Biochemist: The target is a DUF1120 domain-containing protein from Escherichia coli.

Target sequence: MKKLTLIATLMASAMSFSSHAATTSASVNITGSIVPSACAISASANGGTIDFGKILSSELGEQGVTRKAKNDTLTITCDKDTTAVVKVSGSNGVDGNTYNSDKDFVKIAVQFTDVNVTGGNATNKFLVSNAASVDLDNLTAAGFTTAAGNKPLFPFNGNYLAVADTNNSVGTFKTLTANYSVSAVVQNASAKRALTQGEQTFGGAVTFELNYL

Starting minibinder: SDEDLTQEQLVKKMVSILREGQDVLMPGDEILQMNLAYIEENADKIRSAIFQIYVIIFRIEDVAEGGLSEEAQEIIEELKRLLDILDDKIMAAQ

Modelled complex:
Amino acid sequence: MKKLTLIATLMASAMSFSSHAATTSASVNITGSIVPSACAISASANGGTIDFGKILSSELGEQGVTRKAKNDTLTITCDKDTTAVVKVSGSNGVDGNTYNSDKDFVKIAVQFTDVNVTGGNATNKFLVSNAASVDLDNLTAAGFTTAAGNKPLFPFNGNYLAVADTNNSVGTFKTLTANYSVSAVVQNASAKRALTQGEQTFGGAVTFELNYL
Amino acid sequence: SDEDLTQEQLVKKMVSILREGQDVLMPGDEILQMNLAYIEENADKIRSAIFQIYVIIFRIEDVAEGGLSEEAQEIIEELKRLLDILDDKIMAAQ
Repeated sequence: MKKLTLIATLMASAMSFSSHAATTSASVNITGSIVPSACAISASANGGTIDFGKILSSELGEQGVTRKAKNDTLTITCDKDTTAVVKVSGSNGVDGNTYNSDKDFVKIAVQFTDVNVTGGNATNKFLVSNAASVDLDNLTAAGFTTAAGNKPLFPFNGNYLAVADTNNSVGTFKTLTANYSVSAVVQNASAKRALTQGEQTFGGAVTFELNYL
Repeated sequence: SDEDLTQEQLVKKMVSILREGQDVLMPGDEILQMNLAYIEENADKIRSAIFQIYVIIFRIEDVAEGGLSEEAQEIIEELKRLLDILDDKIMAAQ
């Protein structure tokens, strides 16, 4: 006991000295969710990063906005038929019908384009809610409704995504696969003005949080 | 009751939003100079509104999947032109 405690103290001290002498660092963007073992969620086949690459100034118009879009897939797998909703949020908050990026001349939006569910009583029809929070024991209070074209757009259609049963109430499912598109909307004039100060980067995260029974 | 809007209803709603914004930004002749001061003071809010309206335009086009009527397409293109004019006024006020 005493020897093991002393060894642990010495090892901690040595690691502390090492960090002051010469440090280099690298980081990775780690995304994912920690949920009860009954369901798993994955928001990207590409490790949770959507990279628009370099947007050349020649790709920007002189006026208005330029939209760039990237497609990805949301997947939910449960071990049983499950009632679940997905909270959709942006890391830099909402500005009306868009999420903010870290640049005032770039906004973000997320559109779901289709869904396929298995198990339960749900159909391949989305529901959306603008509720600030959802009580899974009282889904009627959240006011889930359909979305135009079965293509909900976030945050335009609110804060939550679900799938409908045949009565347009929140249905249950065992698996869900949904395709979505993330758009970066760039204000052309403002972006070109910012480029006079050099290369501009922009970023932000959209989070899909699974809430289920 | 938040029902799905038809393509025409979405276009009409967007035109209504732009007309409300345009009424604020396109007053009579005597207010034009006051509008320049208003634009300069409120540029960030007006830019945000421009973003919102463009996102609505993109949604209408995406939901329609090329099935917009010729009249609806003409309205959308005119809205885009009005948004470009507004963006120019904001840039000039800076």

Structural biologist: All the structures and outcomes we discuss are computed predictions, not measurements.

Biochemist: What does F51W/I56A/F58I do to the binder's third helix?

Structural biologist: Predicted binding is reduced. In the starting design, Phe51 rests against the target's Val65, Phe105, Lys107, Val185 and Gln187, Ile56 against its Phe156, and Phe58 against its Val65 and Arg67. The variant cannot be placed reliably. Tryptophan may crowd its site while the smaller residues leave gaps, but their effects are inseparable. The starting design remains our template, the best so far.

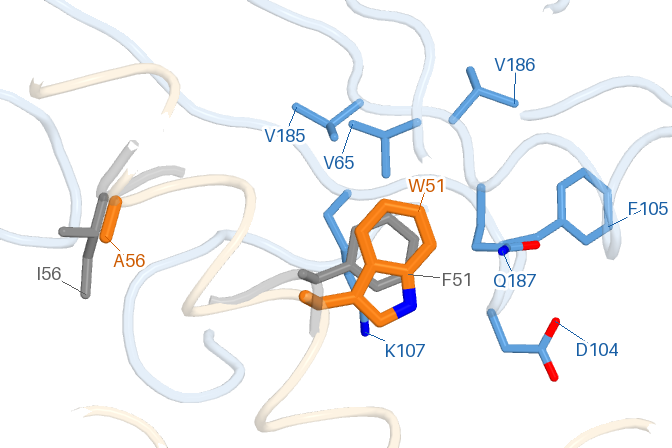
F51W and I56A near target Val65, Phe105, Lys107 and Gln187, with old side chains gray, new ones orange and target residues blue. Here and below, any dashes link polar atoms that lie close in one sampled model; the text goes by what most predictions agree on, which may be fewer bonds.

Biochemist: What about I50F, in the same helix?

Structural biologist: It comes out far ahead in the prediction and becomes the template. Ile50 has no lasting contact, whereas Phe50 lies against the target's Gly64, Val65 and Gln187. The longer, flat ring probably reaches a surface that isoleucine cannot, helped by glycine's lack of a side chain. Nearby, the binder's Phe51 gives up Val65 and its Arg47 leaves Gln187.

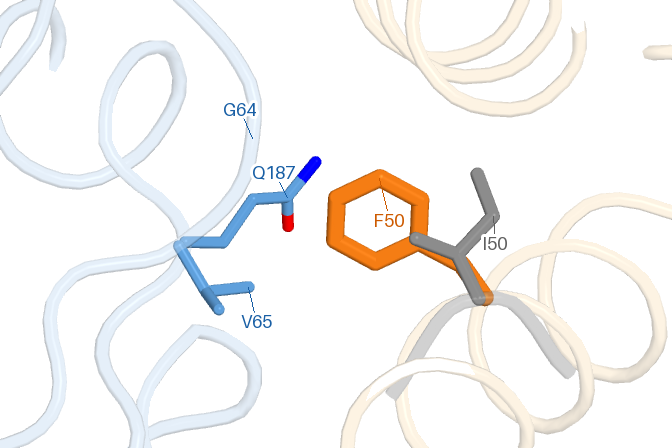
I50F with target Gly64, Val65 and Gln187.

Biochemist: And E20K, a charge reversal in the first helix?

Structural biologist: It is predicted to be neutral, so the template stays. Neither side chain engages the target, which probably explains the indifference. A hydrogen bond from the binder's Ser1 to the backbone of target Thr146 disappears without evident cost.

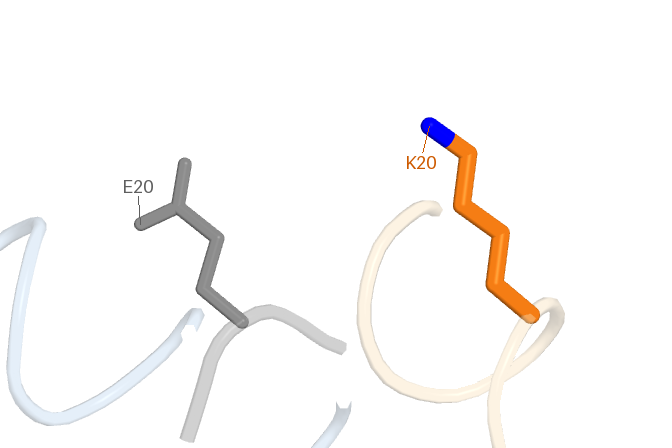
E20K, with the old binder overlaid on the new pose and no target residue near enough to draw.

Biochemist: How does F50I/V55D/M91H fare?

Structural biologist: The predicted effect is strongly negative, and we keep the template. The variant has no dependable binding mode. It removes the Phe50 ring, puts a charge where Val55 meets target Asn97 and Thr98, and replaces Met91, which in the fourth helix lies along target Ala189, Ser190 and Arg193. Partly burying an aspartate could be costly, though any of these substitutions might contribute.

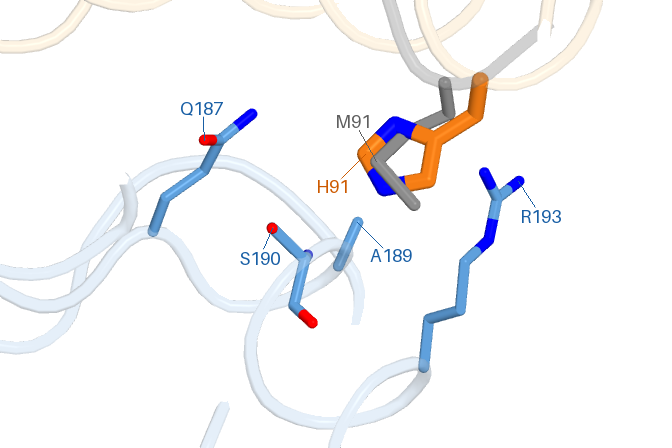
M91H, overlaid on the earlier design's pose, with target Gln187, Ala189, Ser190 and Arg193.

Biochemist: E3D/I56V/F58L shortens side chains near the N-terminus and in the third helix. What happens?

Structural biologist: It is predicted to be very damaging and is dropped. Phe58 spans the target's Val65, Arg67 and Val185, but Leu58 retains only Arg67. Val56 settles against target Phe156, which Ile56 merely brushes, and Asp3 loses Glu3's faint contact with the target's loop around Ala147. The binder's Arg59 also loses its hydrogen bond to target Asn157. Reduced hydrophobic coverage at position 58 is a plausible cause, but it is not isolated.

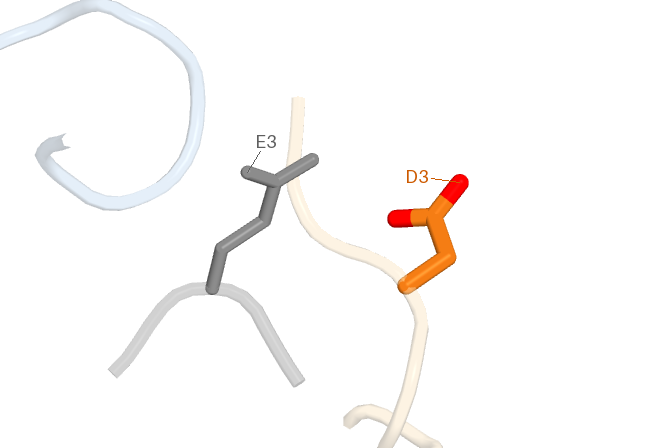
E3D, with the old binder overlaid on the new pose and no target residue within drawing range.

Biochemist: What comes of R59K/V63P/D87N?

Structural biologist: Predicted binding is sharply reduced, so the template holds. Arg59 lies on target Leu153 and hydrogen-bonds to Asn157 and the Lys151 backbone. Val63 touches target Ala148, and Asp87, in the fourth helix, bonds to target Gln187 and the Gly64 backbone. None of the replacements keeps a stable contact, and the salt bridge from binder Asp62 to target Arg67 goes too. Lysine lacks arginine's branched array of hydrogen-bond donors, proline can distort a helix, and asparagine removes a charge, so several explanations fit.

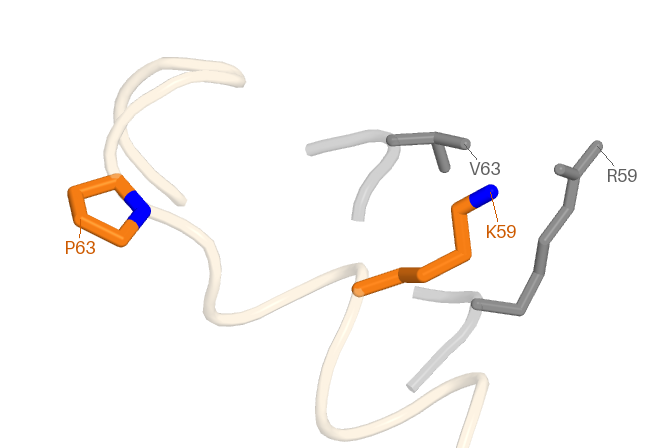
R59K and V63P, with the old binder overlaid on the new pose and no target residue close enough to show.

Biochemist: And F50L/F58M/D62L, all in the third helix?

Structural biologist: That falls far behind in the prediction and is discarded. No trustworthy pose emerges. The Phe50 and Phe58 rings flanking target Val65 are gone, and leucine cannot reproduce Asp62's salt bridge with target Arg67. Hydrophobicity alone seems insufficient here, though shape and charge change together.

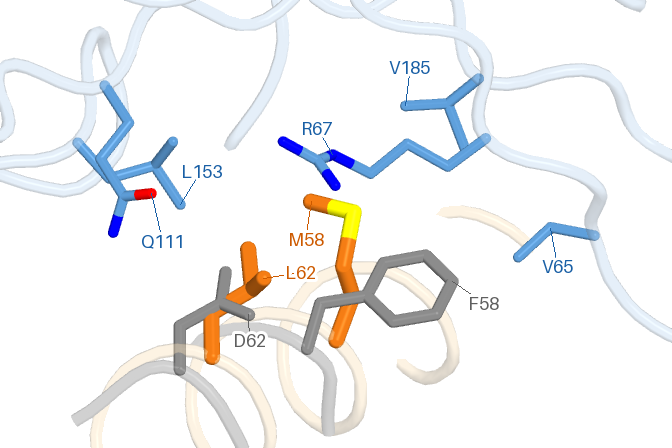
F58M and D62L with target Val65, Arg67, Leu153 and Val185.

Biochemist: What does Y54I do, one helical turn from Phe50?

Structural biologist: It is predicted to be deleterious, leaving the template in place. Tyr54 covers the target's Gly64 and Val65, while Ile54 reaches only Val65. Binder contacts with target Thr98 and Gln63 are also lost, and new ones with Gln187 and Arg193 apparently do not compensate. A flat ring probably suits the exposed backbone at Gly64 better than a short, branched chain.

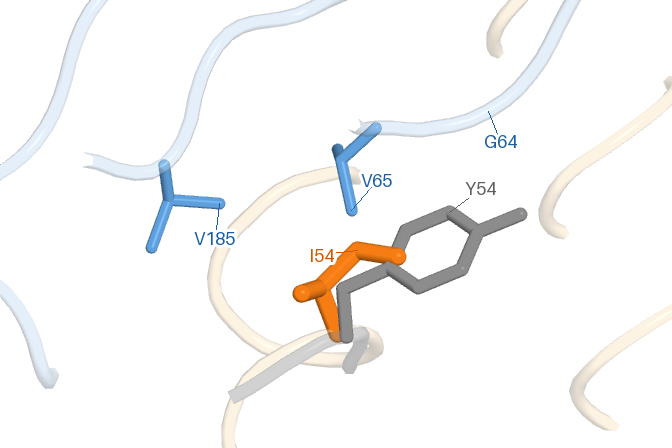
Y54I with target Gly64, Val65 and Val185.

Biochemist: What about K80E, in the fourth helix?

Structural biologist: Predicted binding is essentially unchanged, and we do not adopt it. The pose shifts, but neither lysine nor glutamate holds onto the target, so charge here seems to matter little.

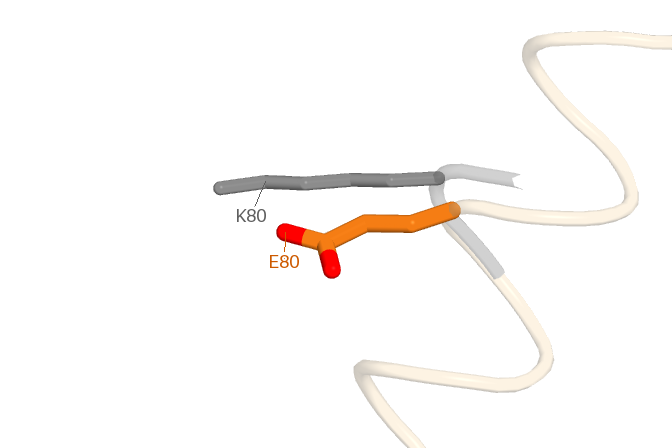
K80E, with no target residue near enough to draw.

Biochemist: How does D2G/S48K/D88L turn out?

Structural biologist: It is predicted to be highly deleterious, and the template stands. The variant's placement is too uncertain to interpret. In the template, Asp2 has no regular partner, Asp88 only grazes target Gln63, and Ser48 hydrogen-bonds to target Asp95. Lysine might seem a good match for that aspartate, but could be too long for the space. We cannot tell which substitution is responsible.

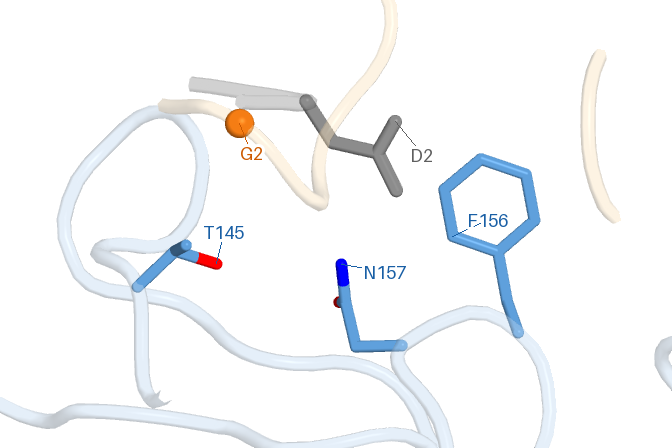
D2G, overlaid on the earlier design's pose, with target Thr145, Phe156 and Asn157.

Biochemist: And E3D by itself?

Structural biologist: It is predicted to be tolerated, with no real gain, so it is not carried forward. Glu3 skims the target's Thr146, Ala147 and Ala148, while Asp3 rests on Ala147, and the binder's Ser1 hydrogen bond is lost. This suggests that the earlier E3D/I56V/F58L result owes more to I56V, F58L or the combination.

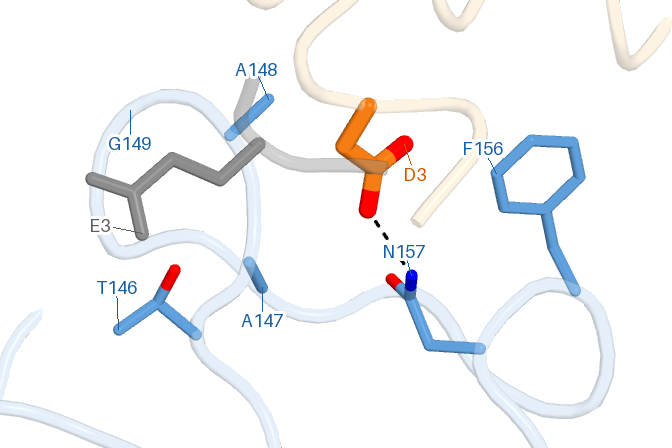
E3D with target Thr146, Ala147, Ala148 and Phe156.

Biochemist: What happens with E20K/Q33K/N35Q, in the first and second helices?

Structural biologist: Predicted binding is greatly improved, and this becomes the template. Positions 20 and 33 stay out of contact before and after. Asn35 has no lasting partner either, but Gln35 nestles against the target's Asn97 and Phe156, hydrogen-bonding to Asn97 and to the Phe156 backbone. The second helix joins the interface, with Ile31 on target Phe156 and Tyr38 on target Gly96. The contacts point to Gln35, although this trial alone cannot assign credit.

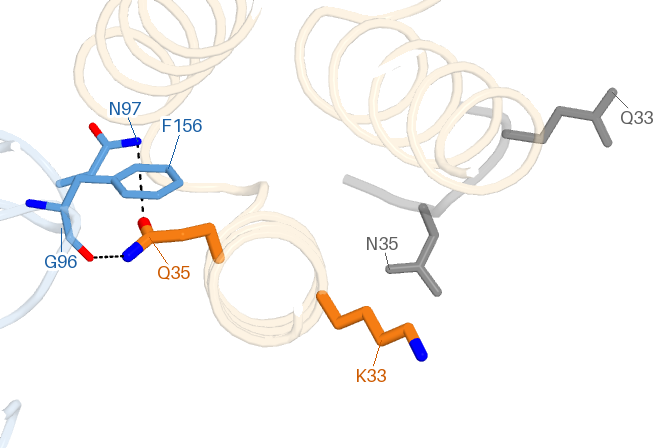
N35Q and Q33K, with the old binder overlaid on the new pose, beside target Gly96, Asn97 and Phe156.

Biochemist: What does Q35N do, with both lysines retained?

Structural biologist: The predicted effect is large and negative, so Gln35 stays. Asn35 keeps none of its contacts, the pose shifts, and the binder's Ile31 and Tyr38 lose their hold on target Phe156 and Gly96. This isolates position 35. Both residues carry an amide, so glutamine's extra methylene probably supplies the necessary reach.

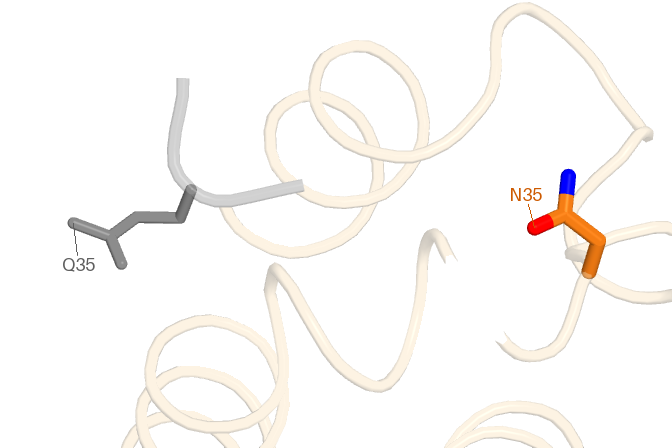
Q35N, with the old binder overlaid on the new pose and no target residue close enough to draw.

Biochemist: And F50I alone, on this template?

Structural biologist: It comes out far behind in the prediction, and we retain Phe50. Isoleucine fails to engage target Gly64, Val65 or Gln187. The binder's Phe51 picks up Val65, but hydrogen bonds from its Gln35, Gln52 and Arg59 to the target backbone are lost. The ring seems to help seat the wider interface, even with the second helix involved.

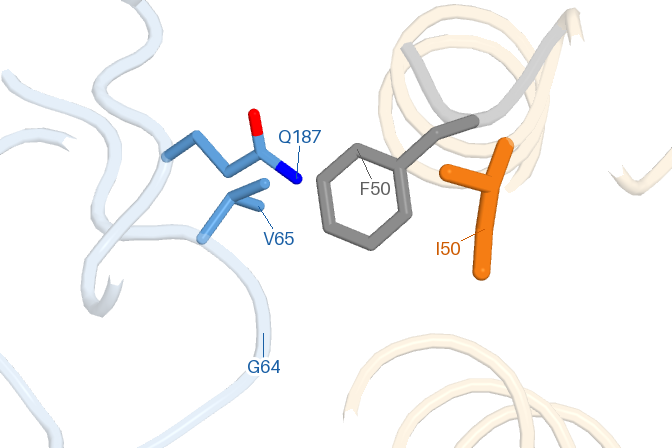
F50I with target Gly64, Val65 and Gln187.

Biochemist: What about V63I, at the end of the third helix?

Structural biologist: The substitution is predicted to be neutral, and the template stays. Both side chains sit against target Ala148, so the added carbon apparently offers little. A salt bridge appears between binder Glu65 and target Lys151 without a clear predicted benefit.

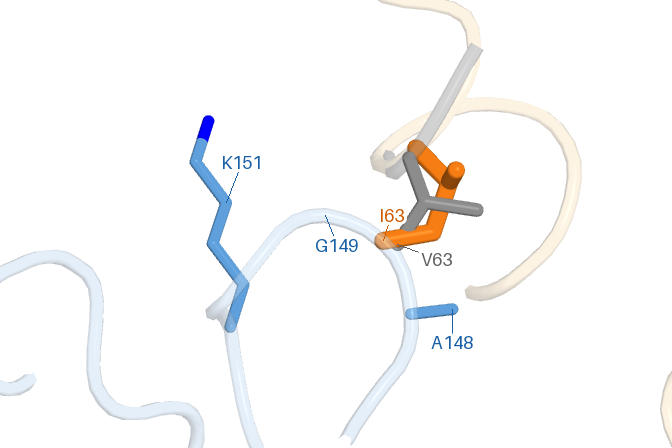
V63I with target Ala148, Gly149 and Lys151.

Biochemist: Which design is best overall?

Structural biologist: The one carrying E20K/Q33K/N35Q/I50F. It is far ahead of the start in the prediction, and its interface is modelled with confidence.

Final sequence: SDEDLTQEQLVKKMVSILRKGQDVLMPGDEILKMQLAYIEENADKIRSAFFQIYVIIFRIEDVAEGGLSEEAQEIIEELKRLLDILDDKIMAAQ

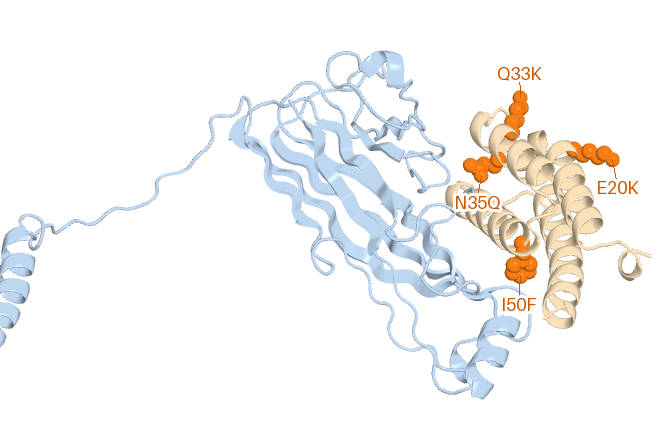
The final complex, with the target pale blue, the binder pale orange and side chains that differ from the start as orange spheres.

Biochemist: So what does this target want from a binder?

Structural biologist: The predictions favor aromatic rings over the target's Gly64 and Val65, supplied by Phe50 and Tyr54, and an amide long enough to reach its Asn97 and Phe156, supplied by Gln35. Single substitutions support each of these.

With evidence only from combined substitutions, they also favor keeping the binder's Phe51 and Phe58 against the target's strands, Val55 by Asn97, and Met91 along the target helix at Ala189. The same caveat covers the polar pairings: binder Ser48 with Asp95, Arg59 with Asn157 and the Lys151 backbone, Asp62 with Arg67, and Asp87 with Gln187 and the Gly64 backbone.

Binder positions 3, 20, 63 and 80 tolerate the single substitutions tried. The predictions argue against isoleucine at 50 or 54, asparagine at 35, and combinations that strip away the central rings or polar partners. Here, even a chemically similar side chain may fall short if it lacks the reach or shape.